Antibody variants against an Ellagibacter adenosyltransferase

A tryptophan carried on a loop marked this site on cob(I)yrinic acid a,c-diamide adenosyltransferase from Ellagibacter, along with a helical methionine and a loop arginine. All structures and binding outcomes here were predicted by computer rather than measured.

Target sequence: MIHVYYGDGKGKTTAAMGFALRMLAAGGRVVIVQYLKDGESGEVRMLSDRLGVPVFAGVPTGKFTWEMTNEELAAVRKAHDKNLAAALDEVEASGARLLVLDEVLDALAMGLVDAAAVTRVLKRGTSELEVVLTGRNPSEDIASHADYLTEMVCKKHPFEQGVSSREGVEY

Starting antibody Fv: VH: EVQLVESGGGLVQPGGSLRLSCAASGYTFRSYPMHWVRQAPGKGLEWIGGIEPSEGKTIFSPKFKGRFTISADTSKNTAYLQMNSLRAEDTAVYYCARLYNLNDLDYWGQGTLVTVSS VL: DIQMTQSPSSLSASVGDRVTITCRASSSIEFNFLHWYQQKPGKAPKLLIYSVTILESGVPSRFSGSRSGTDFTLTISSLQPEDFATYYCQQQNGKSTFGQGTKVEIK

Folding the sequences together gives this model.
């Protein structure tokens, strides 16, 4: 089934990684693709290093997208598409029951991933594979493929009065 | 809720200087770039430049490079636009706006008017 | 640098009309870093559409965006009185460029 976690609230990636943990606990195998991220977050490292989950991530630059040239953005797209292809090969080889496409909605919006390749993954929804997509907003096409469509809405946020990014909470 | 509040506008003589402030609240200031956009009376929007607050990297429109500088103070959640050698054509409403994760300017301040006149 | 040529510069239309505003990029844009803003008189601009096609939260479904090559289009399918505003496209890829704006007036 296809799961879309979207919105501008906290918890999209955390929910997806929580699903990955639940799948592992049930004896299922998981493959994770991260878009626009370096793969350095603590939960990803725990899943990869401690629990042996294959993670395909790593945009090889320390730049944000707004700092990048068109050549650098083209390299990011190529890396994203290569990672998805490698992840799909891993799903076939391992018999994974969950594929997480973290931040893929934002990569799709920017044009930093092959949209046809992602759509082909979603059309496999009759297979034994659960697919999770996260990001700010799905396109109408992506939303139409969702069996679960869950919005994370920010209702309240602490003001920056002495509160900064905290390890284990914001990252 | 995200709020951006510009201040520091006013009347200034040609050749003068002025520093504008953009106080941000309701989000993690250091995580998102801040951009400055101006609008002369009856005219369109004109991008000035932006700053990434955590490292202080700036980017400018070639038109403003050298006369304007952008800085930020993450302890005060405030971005600044320093304008030097002001001319009559710099008369405009000055906006700050947050650059969000898809390179969109998703929140804008109310603007502050700068009038350069003798 | 990429220039954004916006047309028309102004238009008048009746409530219920379909309105189309076009931005043309001076060179090919391979990515979707093009956004649309609405500005009402005396107010700050407001993000309307980001990444060519995606509506910002709270924007009515009568607004839509599209592209064909270097041409980007904002469409209002059935103009409402509250849509009286000036509309700007913006390319944001490192440096930024706004179109000159399109003023939409209600007849």
């Amino acid at each position: 089934m296809i799961h879309v976690y979207y919105g501008d609230g906290k918890g999209k990636t955390t929910a997806a990684m929580g699903f990955a943990l639940r799948m592992l606990a049930a004896g299922g195998r998981v493959v994770i693709v991260q878009y626009l991220k370096d793969g350095e977050s603590g939960e990803v490292r725990m899943l990869s290093d401690r629990l042996g989950v294959p993670v395909f991530a790593g945009v090889p630059t320390g730049k944000f997208t707004w700092e990048m040239t068109n050549e650098e953005l083209a390299a990011v797209r190529k890396a994203h598409d290569k990672n998805l292809a490698a992840a799909l090969d891993e799903v076939e080889a391992s018999g994974a029951r969950l594929l997480v496409l973290d931040e893929v909605l934002d990569a799709l919006a920017m044009g930093l991933v092959d949209a046809a390749a992602v759509t082909r993954v979603l059309k496999r929804g009759t297979s034994e594979l659960e697919v999770v997509l996260t990001g700010r907003n799905p396109s109408e096409d992506i939303a139409s493929h969702a069996d679960y469509l869950t919005e994370m809405v920010c209702k309240k946020h602490p003001f920056e009065q002495g509160v900064s990014s905290r390890e284990g909470v914001e990252y | 809720e995200v709020q951006l509040v510009e201040s520091g506008g006013g009347l200034v003589q040609p050749g003068g200087s002025l520093r504008l402030s953009c106080a941000a609240s309701g989000y993690t200031f250091r995580s998102y770039p801040m951009h400055w956009v101006r609008q002369a009376p009856g005219k369109g929007l004109e991008w000035i430049g932006g700053i990434e607050p955590s490292e202080g990297k700036t980017i400018f429109s070639p038109k403003f490079k050298g006369r304007f500088t952008i800085s930020a103070d993450t302890s005060k959640n405030t971005a600044y636009l320093q304008m030097n050698s002001l001319r009559a054509e710099d008369t405009a409403v000055y906006y700050c706006a947050r650059l969000y994760n898809l390179n969109d300017l998703d929140y804008w301040g109310q603007g502050t008017l700068v009038t350069v006149s003798s | 640098d990429i220039q954004m040529t916006q047309s028309p510069s102004s238009l008048s239309a009746s409530v219920g009309d379909r309105v189309t505003i076009t931005c043309r990029a001076s060179s090919s844009i391979e990515f979707n870093f093009l956004h649309w803003y609405q500005q009402k008189p005396g107010k700050a601009p407001k993000l309307l559409i980001y990444s060519v096609t995606i509506l910002e939260s709270g924007v009515p479904s009568r607004f839509s965006g599209s592209r064909s090559g270097t041409d980007f289009t904002l469409t209002i399918s059935s103009l409402q009185p509250e849509d009286f505003a000036t509309y700007y496209c913006q390319q944001q890829n490192g440096k930024s460029t706004f179109g000159q704006g399109t003023k939409v007036e209600i007849k």

The prefixes H: and L: mark the binder's heavy and light chains, and unprefixed residues belong to the target. Numbering is sequential along each chain.

In the starting model, H:Pro33, H:Glu52, H:Leu99 and H:Asn103 gathered around Trp66, while H:Leu102, L:Asn32 and L:Phe33 covered Met110. Arg136 formed salt bridges with H:Asp104 and L:Glu56. This was the first working design, meaning the best so far and the basis for the next variant.

Grafting H:asparagine 103 to tyrosine, L:tyrosine 50 to asparagine and L:serine 51 to lysine onto the working design greatly loosened its predicted grip. H:Asn103 had hydrogen-bonded to Thr65, L:Tyr50 had done so to Arg136 and Asn137, and L:Ser51 had rested against Ala109. The variant could not be placed reliably, and no single replacement could be blamed.

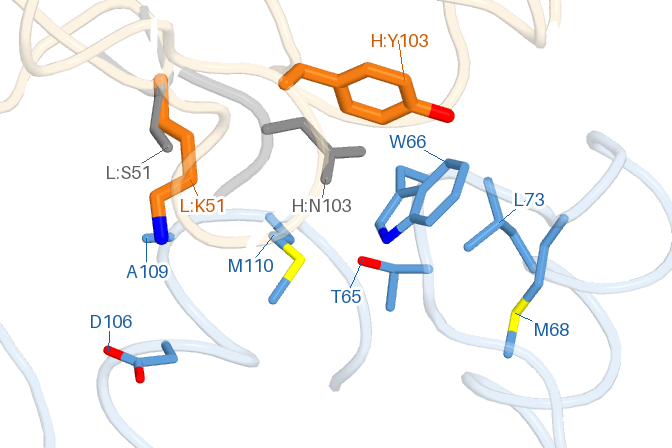
H:asparagine 103 to tyrosine and L:serine 51 to lysine, overlaid on the earlier pose near Thr65, Trp66 and Ala109, with old side chains gray, new ones orange and target residues blue. Only one of the repeated predictions is pictured each time, with dashes for its possible hydrogen bonds; a bond that most other predictions lack is treated as absent in the text.

The H:asparagine 101 to glutamine variant fell far short of the working design in predicted binding. This CDR-H3 asparagine had hydrogen-bonded to Asp106 and Arg136. Glutamine carries the same amide one carbon farther out, suggesting that reach mattered, though no dependable pose emerged to confirm it.

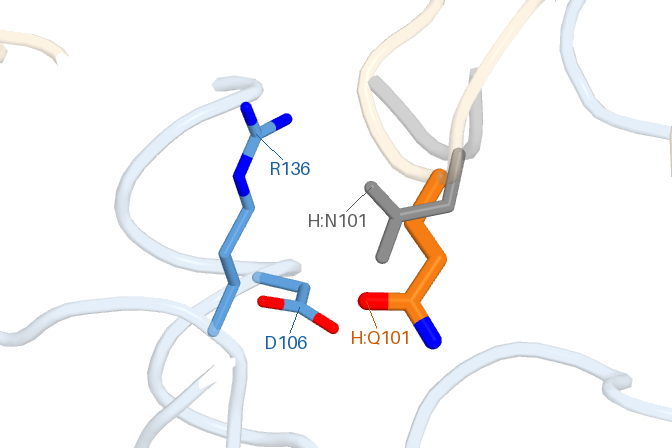
H:asparagine 101 to glutamine, with Asp106 and Arg136.

Put simply, H:aspartate 106 to asparagine made the modelled binder stick far less tightly. The aspartate had only grazed Arg136, and the variant's placement was uncertain. Losing negative charge near the arginine, or support for CDR-H3, may have mattered, but so slight a contact did not explain the result.

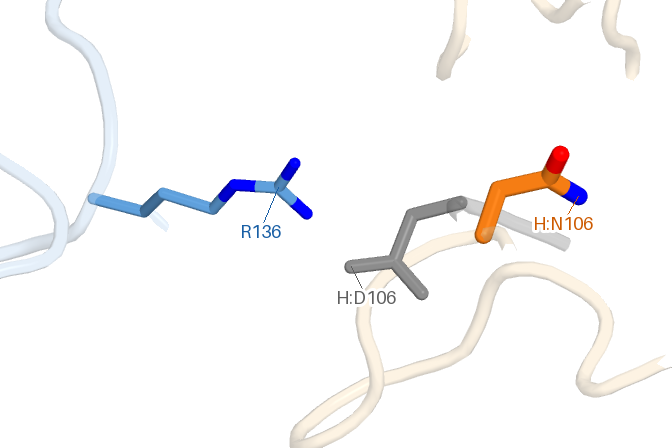
H:aspartate 106 to asparagine, with Arg136.

Together, H:glycine 26 to isoleucine, H:lysine 57 to arginine and L:asparagine 93 to serine increased predicted affinity. H:Arg57 kept the salt bridge to Glu67 and added a hydrogen bond to the Gly62 backbone, as its broader charged group allows. H:Ile26, like the glycine, only brushed His157 and Phe159, while L:Ser93 gave up a hydrogen bond to Asn70. New packing appeared on Phe64, Trp66 and Glu67, although H:Glu52 left Trp66. No replacement could be credited alone, and all three entered the working design.

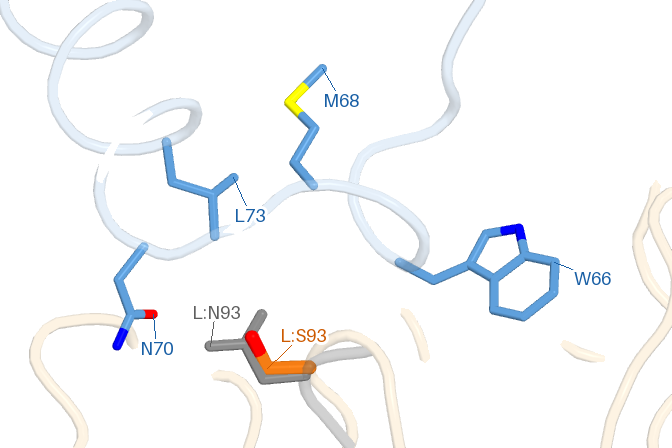
L:asparagine 93 to serine, with Trp66, Met68, Asn70 and Leu73.

With H:isoleucine 26 to valine, H:leucine 99 to valine and H:leucine 102 to proline, the computed hold loosened. H:Val26 settled against His157, but the shorter H:Val99 no longer reached Trp66. H:Pro102 kept Met110 while losing the leucine's contacts with Asp106 and Arg136. Neighbouring H:Asn101 traded its hydrogen bonds for a backbone bond with Arg136, suggesting a reshaped CDR-H3.

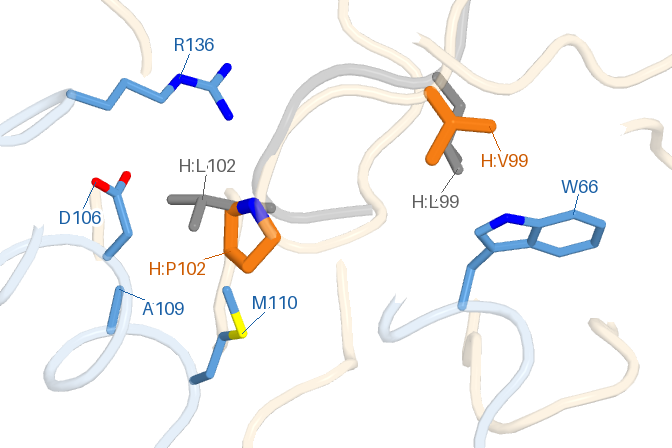
H:leucine 102 to proline and H:leucine 99 to valine, with Trp66, Asp106, Met110 and Arg136.

Introducing H:tyrosine 27 to valine, H:tyrosine 100 to aspartate and L:tyrosine 50 to aspartate weakened the predicted grip. H:Val27 gained packing against Phe159. H:Asp100 formed a salt bridge with Arg136, but H:Asp104 lost its own, and L:Asp50 made no lasting contact. Both replaced rings at H:100 and L:50 had lain against Arg136, so extra charge may have been a poor substitute for aromatic packing.

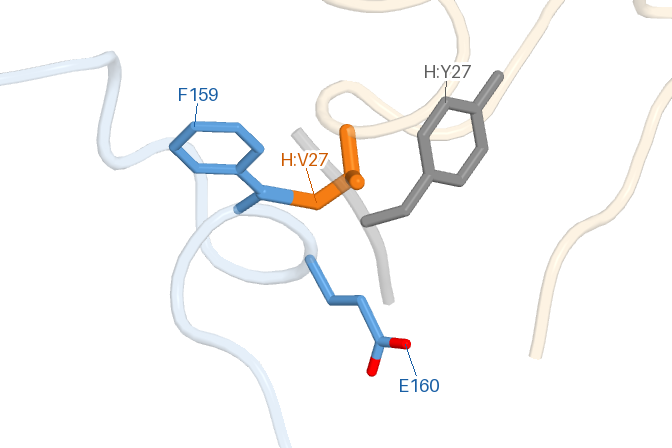
H:tyrosine 27 to valine, with Phe159 and Glu160.

The L:phenylalanine 33 to isoleucine variant roughly matched the working design in predicted binding. Isoleucine kept Met110 but lost Leu73, and L:Asn32 lost its hydrogen bond to the Ala109 backbone. A smaller hydrophobic group against the methionine apparently sufficed, but the replacement was not carried forward.

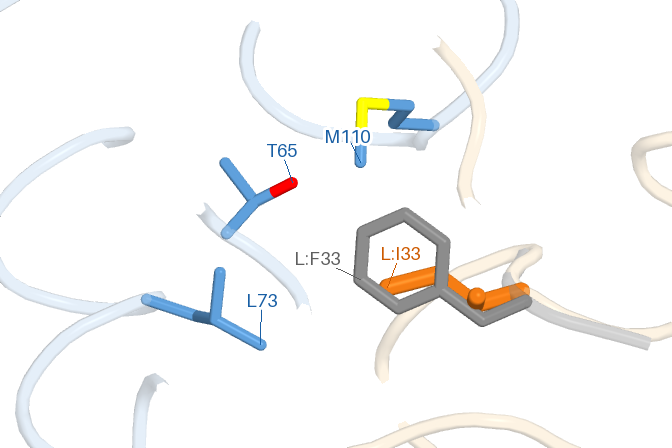
L:phenylalanine 33 to isoleucine, with Thr65, Leu73 and Met110.

Changing L:glutamate 30 to lysine made the modelled binder stick more tightly. The glutamate had made no lasting contact, whereas the lysine in this CDR-L1 position lay against Asn70. The pose also shifted: H:Ile26 packed against His157, H:Arg30 hydrogen-bonded to Tyr171 and H:Leu102 met Met68, while H:Arg57 lost its salt bridge to Glu67. The benefit may have come from this repositioning as much as from the local contact. L:Lys30 joined the working design.

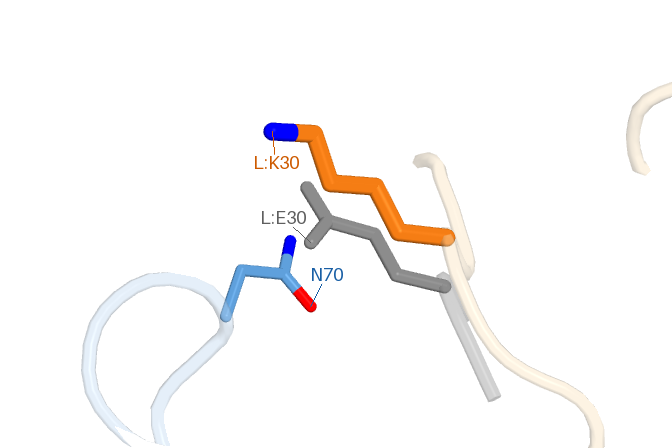
L:glutamate 30 to lysine, with Asn70.

Combining H:asparagine 101 to tyrosine, L:glutamate 56 to aspartate and L:serine 96 to glycine sharply decreased predicted affinity. In the working design H:Asn101 now rested on Met110, which the tyrosine only skimmed. L:Asp56 gained a salt bridge to Arg136, and L:96 made no stable contact either way. The binder shifted, losing the H:Arg30 bond to Tyr171 and the H:Leu102 contact with Met68.

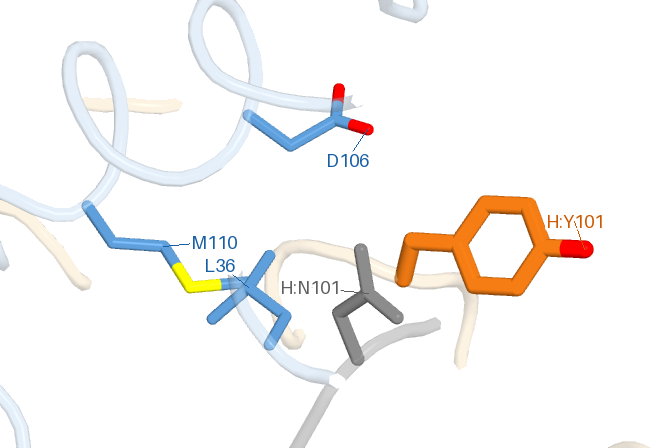
H:asparagine 101 to tyrosine, with Leu36, Asp106 and Met110.

With L:lysine 95 to histidine, the computed hold slackened. Neither residue steadily touched the target, so the effect was presumably indirect. H:Leu102 and L:Phe33 both lost Met68, although H:Arg57 regained its salt bridge to Glu67.

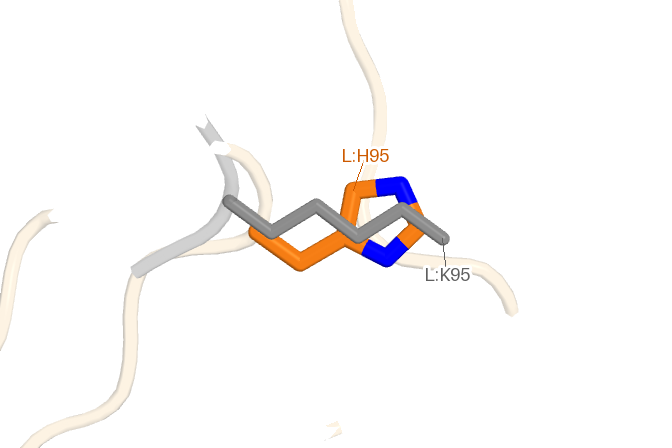
L:lysine 95 to histidine, with no target residue close enough to draw.

Grafting H:isoleucine 26 to glycine, H:asparagine 101 to tyrosine and L:phenylalanine 33 to isoleucine onto the working design loosened its predicted grip. Glycine gave up the packing against His157 and Phe159 and a backbone hydrogen bond with His157. In a shifted pose, H:Tyr101 lay against Asp106 and Arg136 instead of Met110, and L:Ile33 kept Leu73 and Met110 but lost Met68.

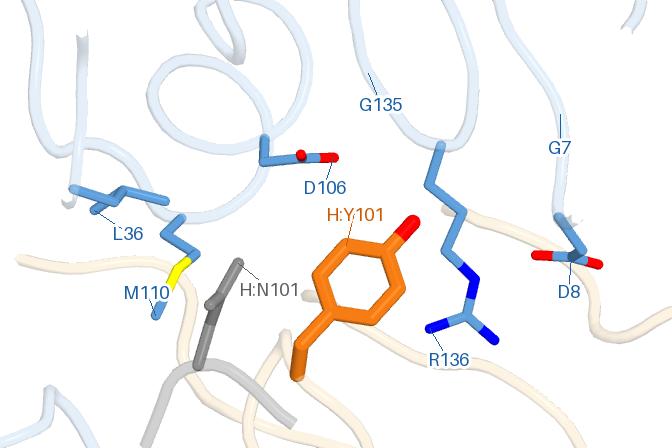
H:asparagine 101 to tyrosine, with Asp8, Asp106, Met110 and Arg136.

The variant with H:asparagine 101 to tyrosine alone was predicted to bind far more weakly than the working design. The ring made only glancing contact with Thr65, Asp106 and Met110. H:Asn103 also lost Met110, H:Leu102 lost Met68 and H:Arg30 lost Tyr171. Taken with the glutamine result, this suggested that a larger side chain here disturbed how CDR-H3 sat.

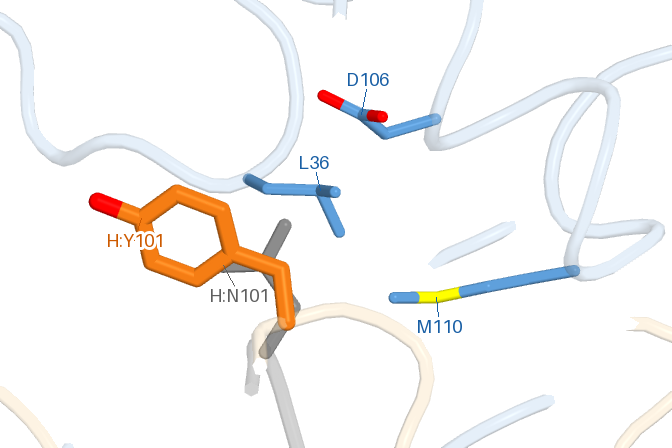
H:asparagine 101 to tyrosine, shown beside Leu36, Asp106 and Met110.

Together, H:asparagine 101 to tyrosine, L:phenylalanine 33 to isoleucine and L:lysine 95 to histidine made the modelled binder stick far less tightly. The pose moved, with H:Tyr101 against Asp106 rather than Met110, L:Ile33 retaining only Met110, and L:His95 still unengaged. The tyrosine could have accounted for a loss this large, though it had cost less in the variant that restored H:Gly26, a difference the contacts did not clearly explain.

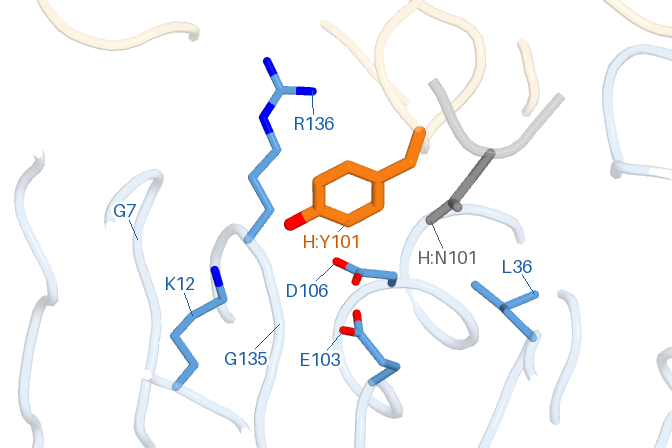
H:asparagine 101 to tyrosine, with Leu36, Glu103, Asp106 and Arg136.

Within the binder, H:asparagine 101 to tyrosine, L:isoleucine 54 to asparagine and L:serine 96 to glycine greatly decreased predicted affinity. H:Asn101 had contacted Met110 and L:Ile54 had covered Ala109 and Ser139, while L:Ser96 had no regular partner. The new complex was too uncertain for its contacts to be read.

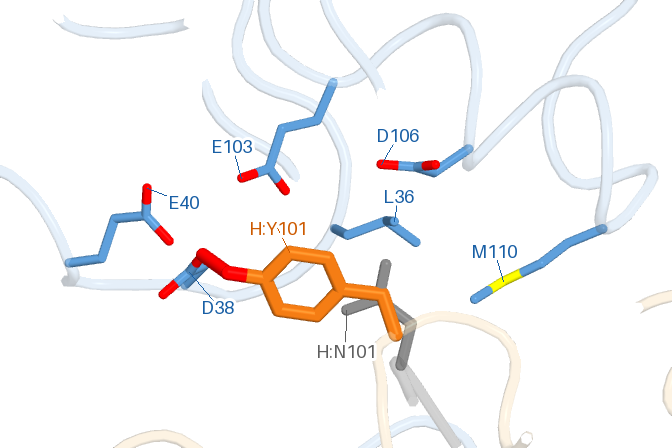
H:asparagine 101 to tyrosine, with Leu36, Asp38, Asp106 and Met110.

With L:isoleucine 54 to asparagine alone, the computed hold loosened greatly. The CDR-L2 isoleucine's packing against Ala109 and Ser139 gave way to faint contact with Ala109 and Asn137. A polar amide was probably a poor partner for the alanine's methyl group. Contacts with Met68 and Tyr171 were also lost, and a regained salt bridge from L:Glu56 to Arg136 did not compensate.

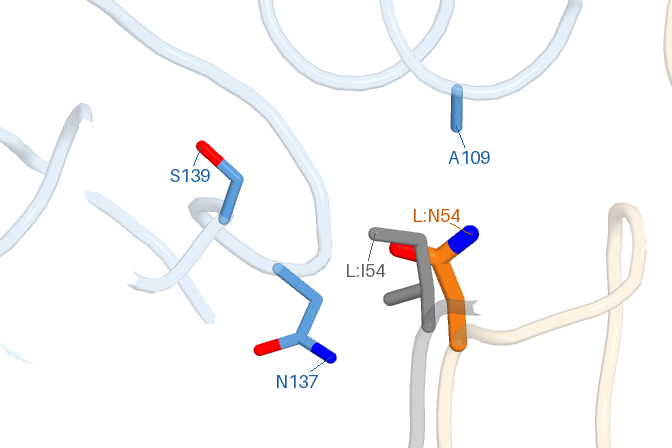
L:isoleucine 54 to asparagine, with Ala109, Asn137 and Ser139.

Introducing H:proline 33 to alanine, L:asparagine 32 to aspartate and L:tyrosine 50 to lysine severely weakened the predicted grip. H:Pro33 had no persistent contact in the working design, but L:Asn32 had hydrogen-bonded to the backbone of Ala109 and Met110, and L:Tyr50 had engaged Arg136 and Asn137. Aspartate lacks asparagine's side-chain hydrogen donor, and lysine could repel Arg136. Without a trustworthy pose or separate variants, both explanations remained conjecture.

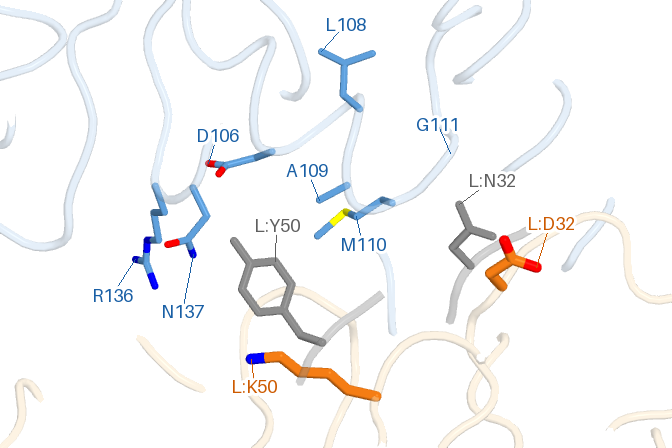
L:tyrosine 50 to lysine and L:asparagine 32 to aspartate, with Ala109, Met110, Arg136 and Asn137.

The best design overall carried H:glycine 26 to isoleucine, H:lysine 57 to arginine, L:asparagine 93 to serine and L:glutamate 30 to lysine. It was predicted to bind better than the start, with moderate confidence in its interface.

Final sequence: VH: EVQLVESGGGLVQPGGSLRLSCAASIYTFRSYPMHWVRQAPGKGLEWIGGIEPSEGRTIFSPKFKGRFTISADTSKNTAYLQMNSLRAEDTAVYYCARLYNLNDLDYWGQGTLVTVSS VL: DIQMTQSPSSLSASVGDRVTITCRASSSIKFNFLHWYQQKPGKAPKLLIYSVTILESGVPSRFSGSRSGTDFTLTISSLQPEDFATYYCQQQSGKSTFGQGTKVEIK

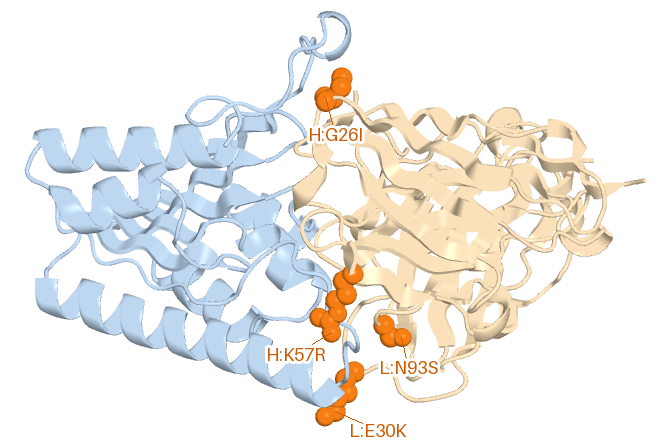
The whole final complex, with the target pale blue, the binder pale orange and side chains that differ from the start as orange spheres.

The predictions favored hydrophobic cover over Met68, Leu73, Ala109 and Met110, supplied by L:Phe31, L:Phe33, L:Ile54 and H:Leu102, with L:Asn32 bonding to the target backbone. Isoleucine was tolerated at L:33 when tried alone in the earlier pose. Around Arg136, they favored keeping the rings of H:Tyr100 and L:Tyr50 and the acids H:Asp104 and H:Asp106. Lysine was preferred to glutamate at L:30, beside Asn70. H:Ile26 against His157 and Phe159, H:Arg30 at Tyr171, and H:Arg57 and H:Ile59 against Trp66 extended the interface, though their separate contributions were not isolated.

The clearest replacements to avoid were a larger residue for H:Asn101, a polar one for L:Ile54 and a neutral amide for H:Asp106, followed by histidine at L:95. Extra salt bridges repeatedly appeared in variants predicted to bind less well, so the models favored preserving the packing around Met68 and Met110 over adding charge pairs.